# Substitutions in a three-helix minibinder against a putative pre-16S rRNA nuclease

The target was a putative pre-16S rRNA nuclease from Eubacteriales, possibly one domain of the full protein. The binder was a 72-residue minibinder.

Target sequence: MRILALDYGSKTVGLAITDPLGIIVQPLKTIWREREGKLRKTVEEIQETCKEYQVEELVLGYPCHMDGSEGERVERVLAFQEMLQKKIELPIHLYDERLSTMEAEEILRENGVPKDRQKEVLDQVAAQVILEDYLRNREEG

Starting binder sequence: MDVIEEVFFPLQKVFRRVVIRKMVFGESAEEAIRELRREAKEVVKEYEKELSDSARKRVEKVIRRMEEELRR

Predicted complex (target, then binder):
Amino acid sequence: MRILALDYGSKTVGLAITDPLGIIVQPLKTIWREREGKLRKTVEEIQETCKEYQVEELVLGYPCHMDGSEGERVERVLAFQEMLQKKIELPIHLYDERLSTMEAEEILRENGVPKDRQKEVLDQVAAQVILEDYLRNREEG
Amino acid sequence: MDVIEEVFFPLQKVFRRVVIRKMVFGESAEEAIRELRREAKEVVKEYEKELSDSARKRVEKVIRRMEEELRR
């Protein structure tokens, strides 16, 4: 069962994916867009990715409420979810990812990734953290 | 916590590190697999006395899956 995780950003979407058995998690790619509202090609690329890897489930990172300007971020993620659901007939699970970016930054630092290279991969690694946490917490119920 | 889960967590950390290095620094699949095998062996050795034969086989299966993903 392949699961695809999405980390929605202002000009990016980071992707991470499981192996076919849903056990091992790895980063996949970052989809870049010109500006925050230009999502049509991004959604099409995600749809193509789901077909290519025979994805059966999506996990969309979603910040918890209660942090002021992050209320706007939550609304944008929910609008993005709606756009995805119109094009992709797969289950989309929301997962609280409030700490995933900070954890991804630490992971990159620990691995010696130069600061000027971190931006290129940060969102993929954040998506990986989301997916790792999602799988781990699914066992606990 | 189950011993298998205690081994899988550090194994996923090893795999994550190897994948990041391959992705960022352009290592070949073969270089990544050699690094994975070396570091995974250290993780398994740490739990050697606590792993049953069946748990050991399951851990080895996960490592082989990691190698397959690195070859893609």

The site posed a mixed chemical problem. Its nonpolar part was made of the target's I23, I24, V25 and P27 on one side and L108, V113, P114, V121 and V125 on the other. Charged and polar groups lay among and around these: D19, Q26, R117, Q128, E132 and R136. A binder therefore had to bury greasy side chains while also answering charges and exposed backbone groups.

In the starting design, helix 1 supplied most of the contacts. F15, V19, I20, M23, V24 and F25 met nonpolar surface, R16 formed a salt bridge with the target's E132, and Q12 hydrogen-bonded to E132 and to the backbone of V25. Helix 3 added V62 and M66 against I24, R65 paired with D19, and E69 bonded to Q26.

The effect of each substitution was judged by how favourably a structure-prediction model rated the interface; structures and outcomes alike were computed, not measured. All substitutions were in the binder, and each step was compared with the incumbent, the best design up to that point.

## Step 1: E5→G, F25→T, V62→A

Three contact positions changed. On helix 1, E5 sat near the target's like-charged E139, and F25 packed on P114. On helix 3, V62 packed on I24.

One would expect this triple variant to bind the target far more weakly than the incumbent, which was kept. The model reached no reliable placement, so no new contacts can be described. Loss of nonpolar surface at 25 and 62 may have contributed, but the three substitutions cannot be separated.

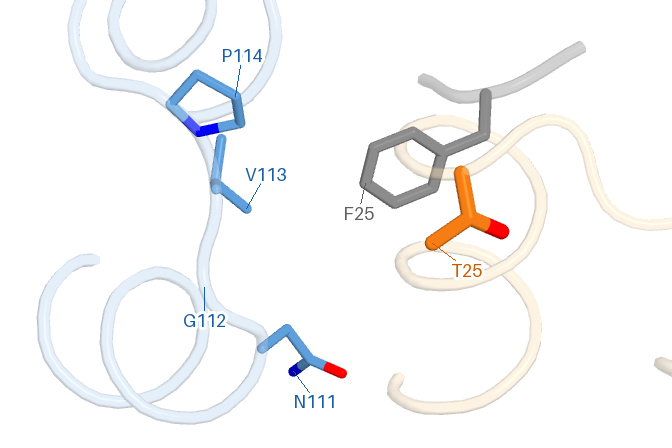
F25→T near the target's N111, G112, V113 and P114, with the old side chain in gray, the new one in orange and the target's residues in blue. In every panel, a dashed line is a polar contact in that particular model; the discussion ignores those that don't recur across predictions.

## Step 2: Q12→M, V24→G, M66→L

Q12 hydrogen-bonded to E132 and to the backbone of V25. V24 packed on the target's V113 and V121, and its backbone bonded to R117. M66, on helix 3, packed on I24.

With these three substitutions in place, the binder plausibly bound the target worse than the incumbent, which stayed unchanged. M12 held no lasting contact and G24 only grazed V113, P114 and R117, while L66 still covered I24. Elsewhere, F9 lost R136 and V62 lost I24. A likely factor is that methionine cannot replace glutamine's side-chain hydrogen bonds.

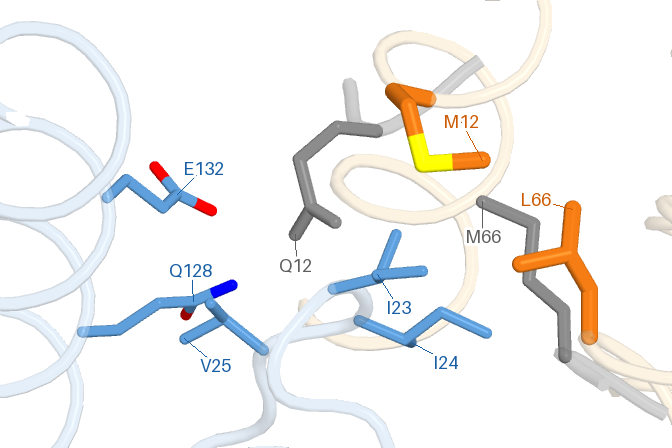
Q12→M and M66→L beside the target's I23, I24, V25, Q128 and E132.

## Step 3: Q12→N, E69→I

Position 12 was again altered, from the same glutamine with its bonds to E132 and the V25 backbone. On helix 3, E69 hydrogen-bonded to the target's Q26.

Owing to Q12→N and E69→I together, the complex was predicted to strengthen, and both substitutions were carried forward. The N12 side chain bonded to the backbone of both I23 and V25, giving up its contacts with E132. I69 packed on I24 and Q26, and F15 gained V25. Isoleucine's nonpolar side chain probably suits I24 better than a charged glutamate, although the pair was not tested apart.

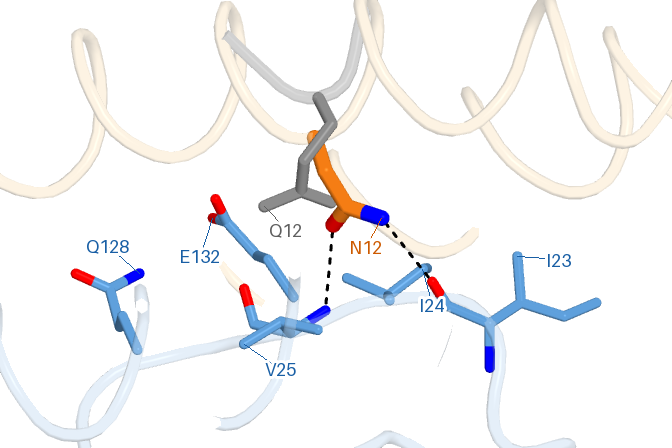
Q12→N beside the target's I23, I24, V25, Q128 and E132.

## Step 4: F8→V, N12→E

F8, near the start of helix 1, packed on the target's I23. N12 packed on V25 and bonded to the backbone of I23 and V25.

Incorporating F8→V and N12→E was predicted to reduce affinity severely, so the incumbent remained. No trustworthy pose emerged. A negative charge at position 12, close to the target's E132, may have been unfavourable; the contribution of F8→V is unknown.

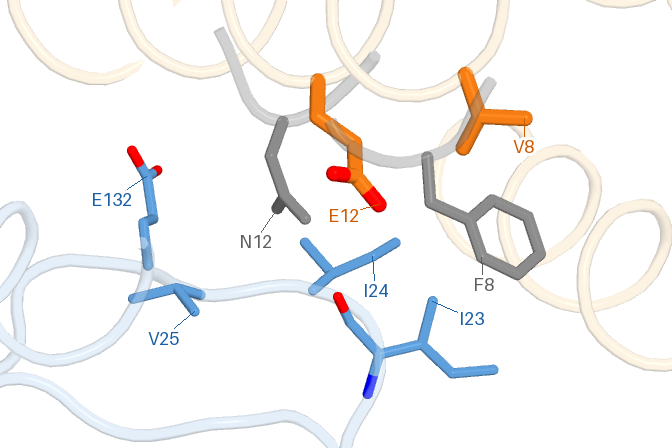
N12→E and F8→V near the target's I23, I24, V25 and E132.

## Step 5: R16→N, M23→W

R16 packed on the target's I107, Q128 and E132 and formed a salt bridge with E132. M23, two turns further along helix 1, packed on V121.

Predicted result for R16→N plus M23→W against the incumbent: far worse. Neither substitution was kept. The model could not place the variant with confidence. Asparagine has no positive charge with which to pair E132, a probable part of the loss, but the tryptophan's share could not be isolated.

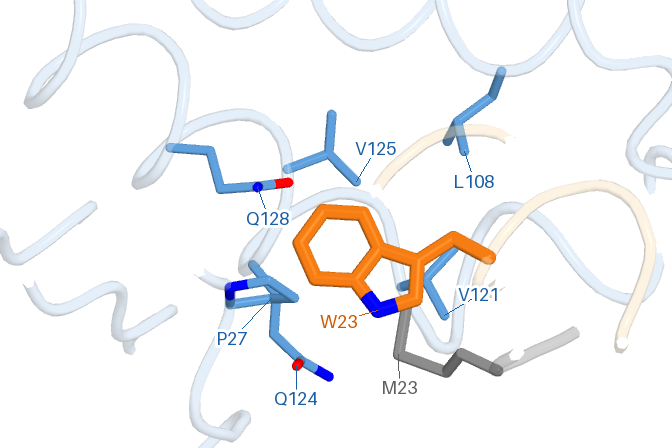
M23→W, laid onto the earlier design's pose, near the target's P27, L108, V121, Q124, V125 and Q128.

## Step 6: M1→H, V24→A, E46→R

M1 packed on the target's E140. V24 packed on V113 and V121, with its backbone bonded to R117. E46, on helix 2, had no lasting target contact.

One would expect this variant to bind the target more weakly than the incumbent, which was retained. A24 kept V113 but lost V121 and the backbone bond to R117. H1 and R46 made no lasting contacts, and N12 and F15 both lost V25. The interface thinned, but the contacts do not show which substitution was responsible.

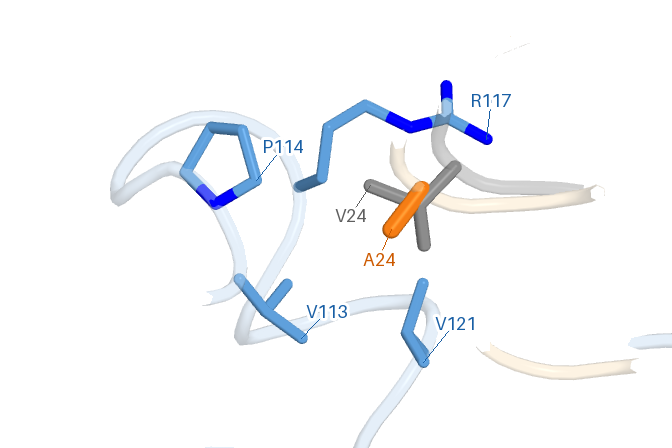
V24→A near the target's V113, P114, R117 and V121.

## Step 7: F25→R, R65→M

F25, at the end of helix 1, packed on the target's P114. R65, on helix 3, formed a salt bridge with D19.

With F25→R and R65→M in place, the binder plausibly bound the target far worse, and the incumbent stood. Its pose was not resolved with confidence. The likely problem was mismatched polarity: a charge facing nonpolar P114, and an uncharged side chain facing D19. Either could have dominated.

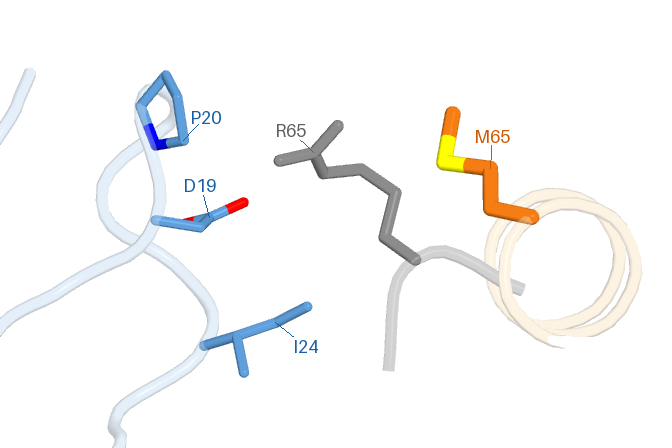
R65→M, laid onto the earlier design's pose, near the target's D19, P20 and I24.

## Step 8: R17→Q, R72→M

R17 packed on the target's N111 from helix 1. R72, the last residue of the binder, had no lasting target contact.

Despite R17→Q and R72→M, the complex was predicted to stay about as strong as before, and the incumbent was not replaced. Q17 only skimmed N111, and M72 touched nothing consistently. The arginine's contact with N111 was probably worth little, since weakening it had no clear predicted cost.

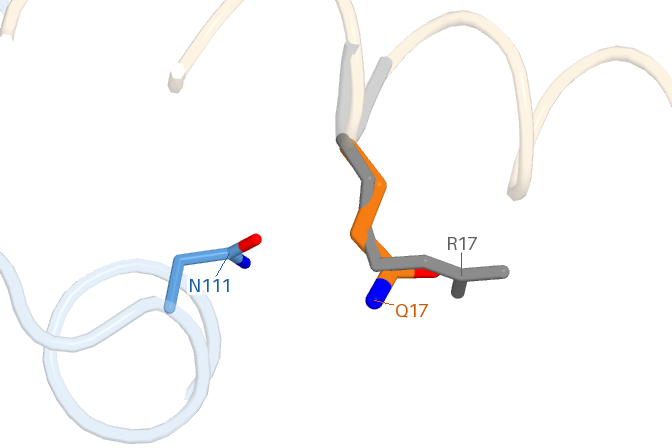
R17→Q beside the target's N111.

## Step 9: F8→K, V62→M

F8 packed on the target's I23, and V62 reached both I23 and I24 from helix 3.

Incorporating F8→K and V62→M was predicted to reduce affinity, and neither was carried forward. K8 still lay against I23, and M62 against I23 and I24, but E5 lost E139 and N12 lost V25. Charged lysine is probably a poorer partner for isoleucine than phenylalanine is, though V62→M may also have mattered.

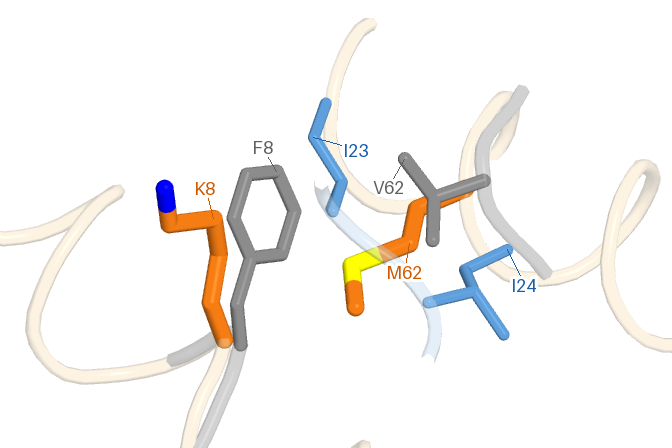
V62→M and F8→K near the target's I23 and I24.

## Step 10: F8→Y, I20→T, V24→G

All three positions lie on helix 1. F8 packed on the target's I23, I20 on L108 and V125, and V24 on V113 and V121, with a backbone bond to R117.

Predicted result for this triple variant against the incumbent: far worse. The earlier residues were kept. No dependable pose was obtained. Threonine is smaller and more polar than isoleucine, so it probably suited L108 and V125 less well, but the other two substitutions cannot be excluded.

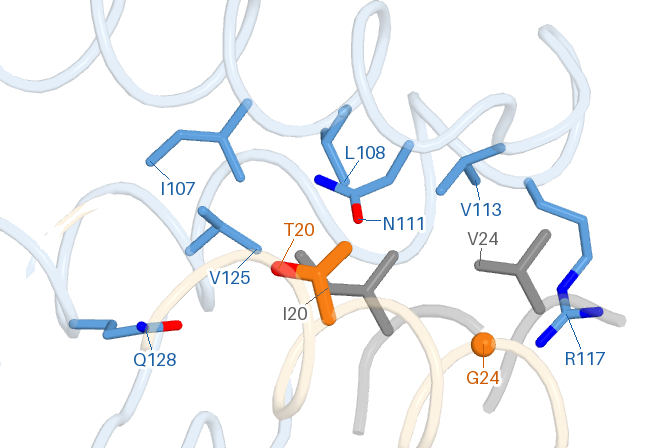
I20→T and V24→G near the target's I107, L108, N111, V113, R117, V125 and Q128.

## Step 11: F9→Y, R17→P, I20→V

F9 packed on the target's L135 and R136, R17 on N111, and I20 on L108 and V125.

One would expect this variant to bind the target far more weakly than the incumbent, which was left as it was. Again the model found no convincing placement. Proline in the middle of a helix tends to disrupt it, so R17→P is a plausible contributor; the effects of F9→Y and I20→V remain unresolved.

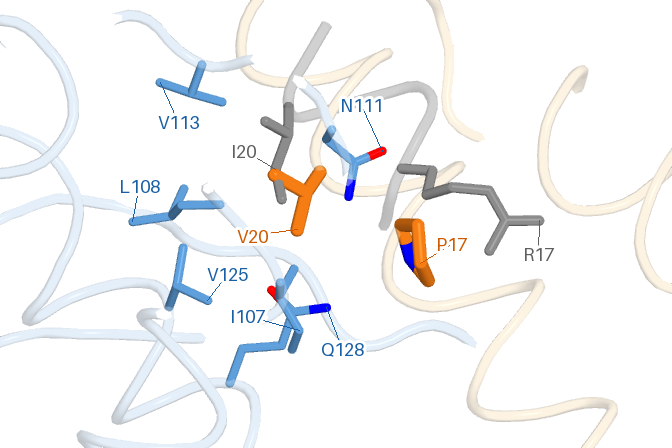
I20→V and R17→P near the target's I107, L108, N111, V113, V125 and Q128.

## Step 12: M1→H, E5→Q, V19→M

M1 packed on the target's E140. E5 packed on E139 despite their like charges, and V19 packed on P27.

With these substitutions in place, the binder plausibly bound the target about equally well, so the incumbent was kept. H1 made no lasting contact, Q5 packed on and hydrogen-bonded to E140, and M19 stayed on P27. Methionine is nonpolar like valine, which probably explains why P27 remained covered.

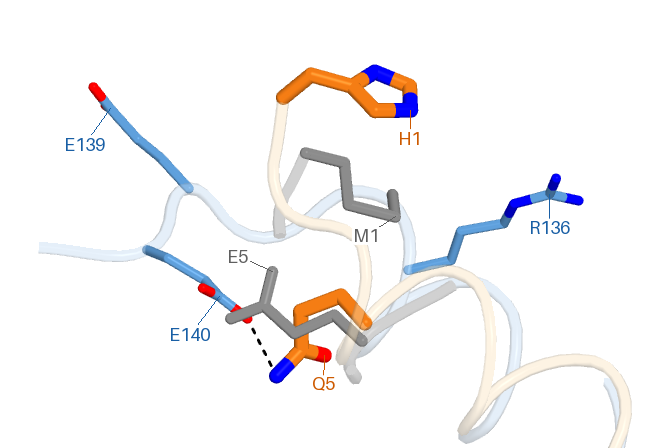
E5→Q and M1→H near the target's R136, E139 and E140.

## Step 13: M1→H, F8→Y, F25→L

M1 packed on the target's E140, F8 on I23, and F25 on P114.

Owing to this combination, the complex was predicted to strengthen, and all three substitutions joined the incumbent. Y8 kept I23, L25 packed on V113 instead of P114, and F9 gained E132. H1 touched nothing consistently. Leucine probably worked at position 25 because it remained nonpolar, but the gain cannot be assigned to any one substitution.

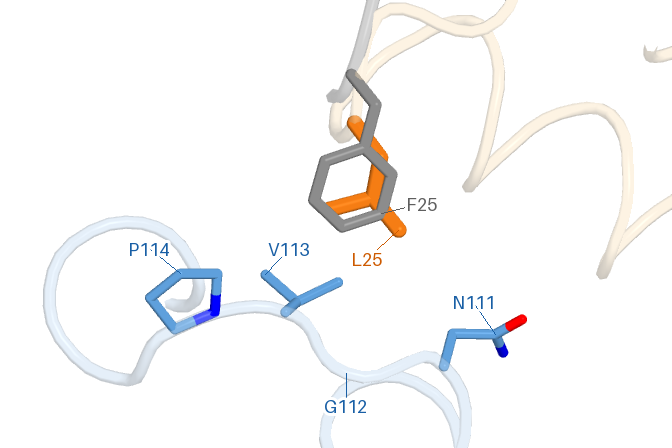
F25→L near the target's N111, G112, V113 and P114.

## Step 14: E5→V, Y8→P, M66→Q

E5 packed on the target's E139 despite the like charge. Y8 packed on I23, and M66 on I24.

Incorporating these three substitutions was predicted to reduce affinity greatly, and none was retained. The binder's pose shifted. V5 had no lasting contact, P8 still met I23, and Q66 hydrogen-bonded to Q26 instead of packing on I24. N12 lost its bond to the I23 backbone, and F15 lost V25. Proline may have disturbed helix 1, which would fit the shift.

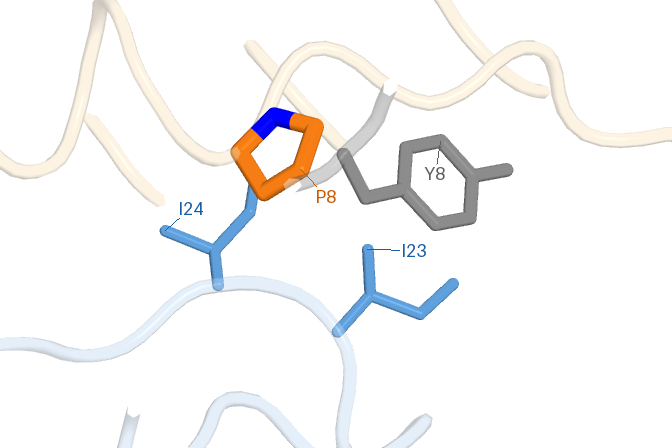
Y8→P near the target's I23 and I24.

## Step 15: R17→V, V19→L, I69→V

R17 grazed the target's N111, V19 packed on P27, and I69 packed on I24 from helix 3.

Predicted result for this triple variant against the incumbent: worse. The incumbent was unchanged. V17 still grazed N111, L19 moved from P27 to Q26, and V69 made only slight contact with Q26. F15 lost V25, and R16 no longer packed on E132. Valine is smaller than isoleucine, which may explain the lost cover over I24.

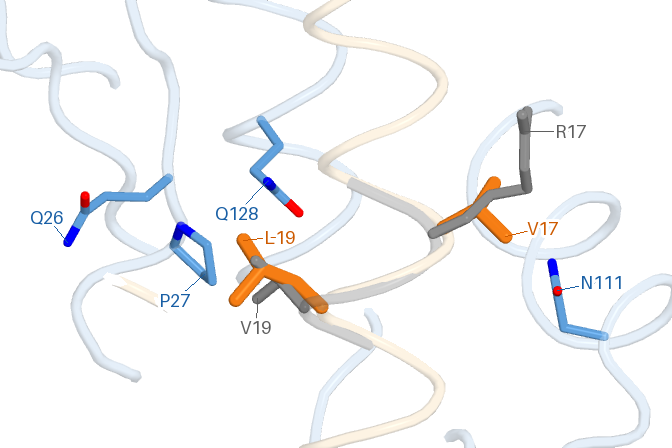
V19→L and R17→V near the target's Q26, P27, N111 and Q128.

## Step 16: V24→A, K41→A

V24 packed on the target's V113, R117 and V121, and its backbone bonded to R117. K41, on helix 2, had no lasting target contact.

One would expect this variant to bind the target about as tightly as the incumbent, which was kept. A24 retained only V113, and F9 lost E132, but the backbone of M23 now bonded to R117. That replacement bond may have offset the smaller side chain.

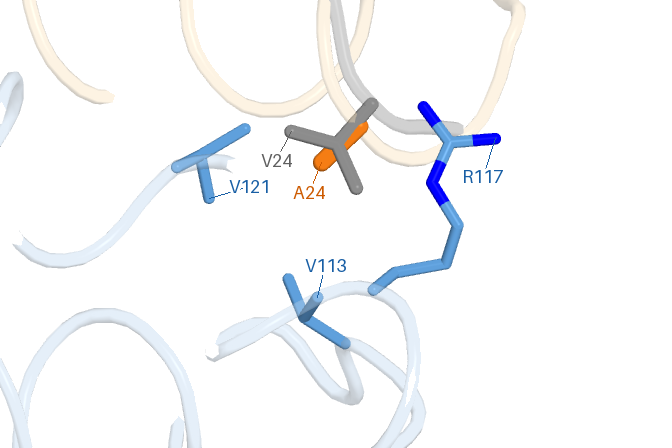
V24→A near the target's V113, R117 and V121.

## Step 17: E5→Q, P10→E, R21→Q

E5 packed on the target's like-charged E139, P10 had no lasting target contact, and R21 hydrogen-bonded to N111.

With these substitutions in place, the binder plausibly bound the target better, and all three were carried forward. None of the new side chains explained this directly: Q5 and E10 made no lasting contacts, and Q21 merely brushed N111. Unaltered E6, however, gained a salt bridge with the target's R136, a pairing of opposite charges that may account for part of the gain.

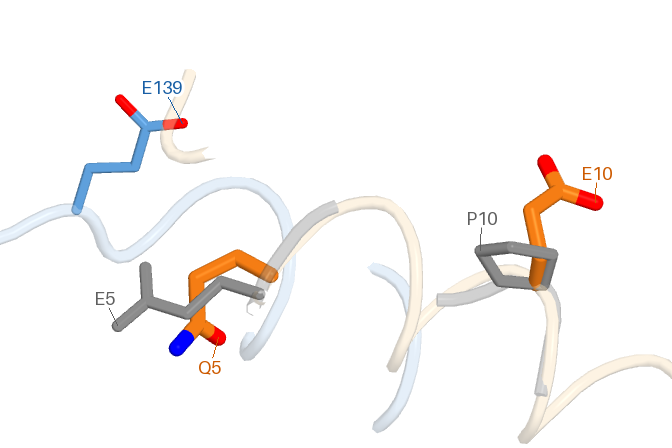
E5→Q and P10→E near the target's E139.

## Step 18: F9→E, R16→E, R65→D

F9 packed on the target's E132 and R136. R16 packed on I107, Q128 and E132 and held its salt bridge with E132. R65 lightly touched D19 and I24.

Owing to these substitutions, the complex was predicted to weaken drastically, and the incumbent stood. E9 only grazed R136, E16 kept I107 but faced like-charged E132, and D65 faced like-charged D19. E6 lost its salt bridge, and N12 lost V25 and E132. Repulsion between negative charges is the likely cause, though its share at each position is unknown.

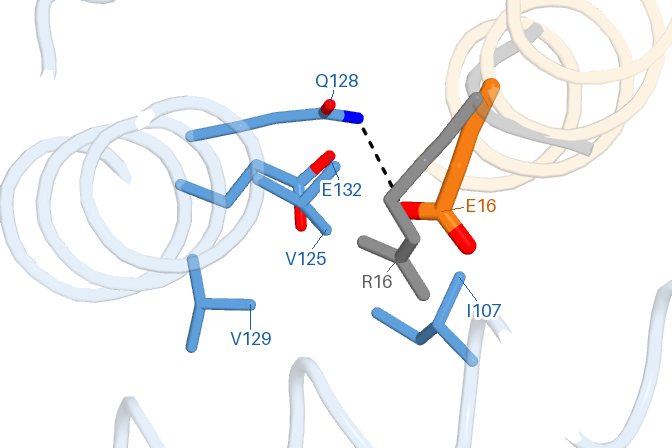
R16→E near the target's I107, V125, Q128, V129 and E132.

## The best design

The best design was the one reached at step 17. It carried M1→H, E5→Q, F8→Y, P10→E, Q12→N, R21→Q, F25→L and E69→I, and was predicted to bind far better than the starting design.

Final binder sequence: HDVIQEVYFELNKVFRRVVIQKMVLGESAEEAIRELRREAKEVVKEYEKELSDSARKRVEKVIRRMEEILRR

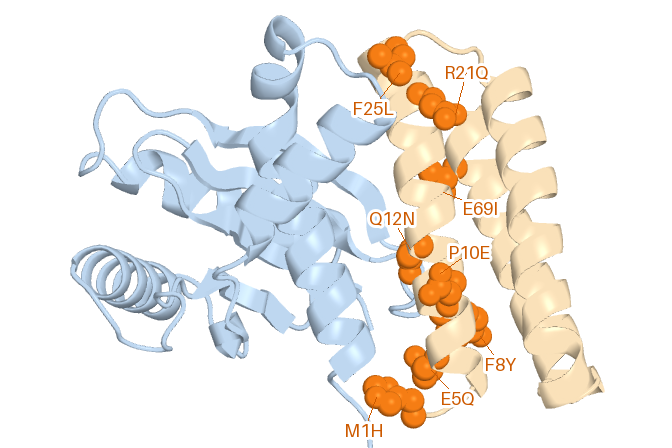
The whole final complex, with the target in pale blue, the binder in pale orange, and the side chains that differ from the start as orange spheres.

## What this target wants from a binder

The predictions favored a helix 1 that is nonpolar where it meets nonpolar surface. I20 belongs against the target's L108; both variants with a smaller residue there fell far behind, although always alongside other substitutions. V19 and M23 cover P27, and M23 also covers V121. Methionine was tolerated at 19. Position 25 favored a nonpolar side chain: leucine appeared in an improved design, whereas threonine and arginine appeared in much weaker ones. At 24, valine is the safer choice, since alanine gave mixed results and glycine appeared only in weaker variants.

Polar positions need closer matching. Asparagine at 12 suits the exposed backbone of I23 and V25, while methionine and glutamate there accompanied losses. R16 should stay positive to pair with E132. An acid at 6 can pair with R136. Position 8 favored an aromatic residue against I23, with tyrosine present in the best design, though it also appeared in one failed combination.

On helix 3, V62, M66 and I69 together cover the I23–I24 region, and isoleucine looked preferable to glutamate or valine at 69. R65 is best left positive near D19.

The predictions advise against negative charge facing E132 or D19, proline within helix 1, and polar or shortened side chains over the nonpolar patches. Positions 5, 17 and 21 appeared more forgiving of glutamine. Because most substitutions were tested in groups, these are preferences to test one at a time, not settled rules.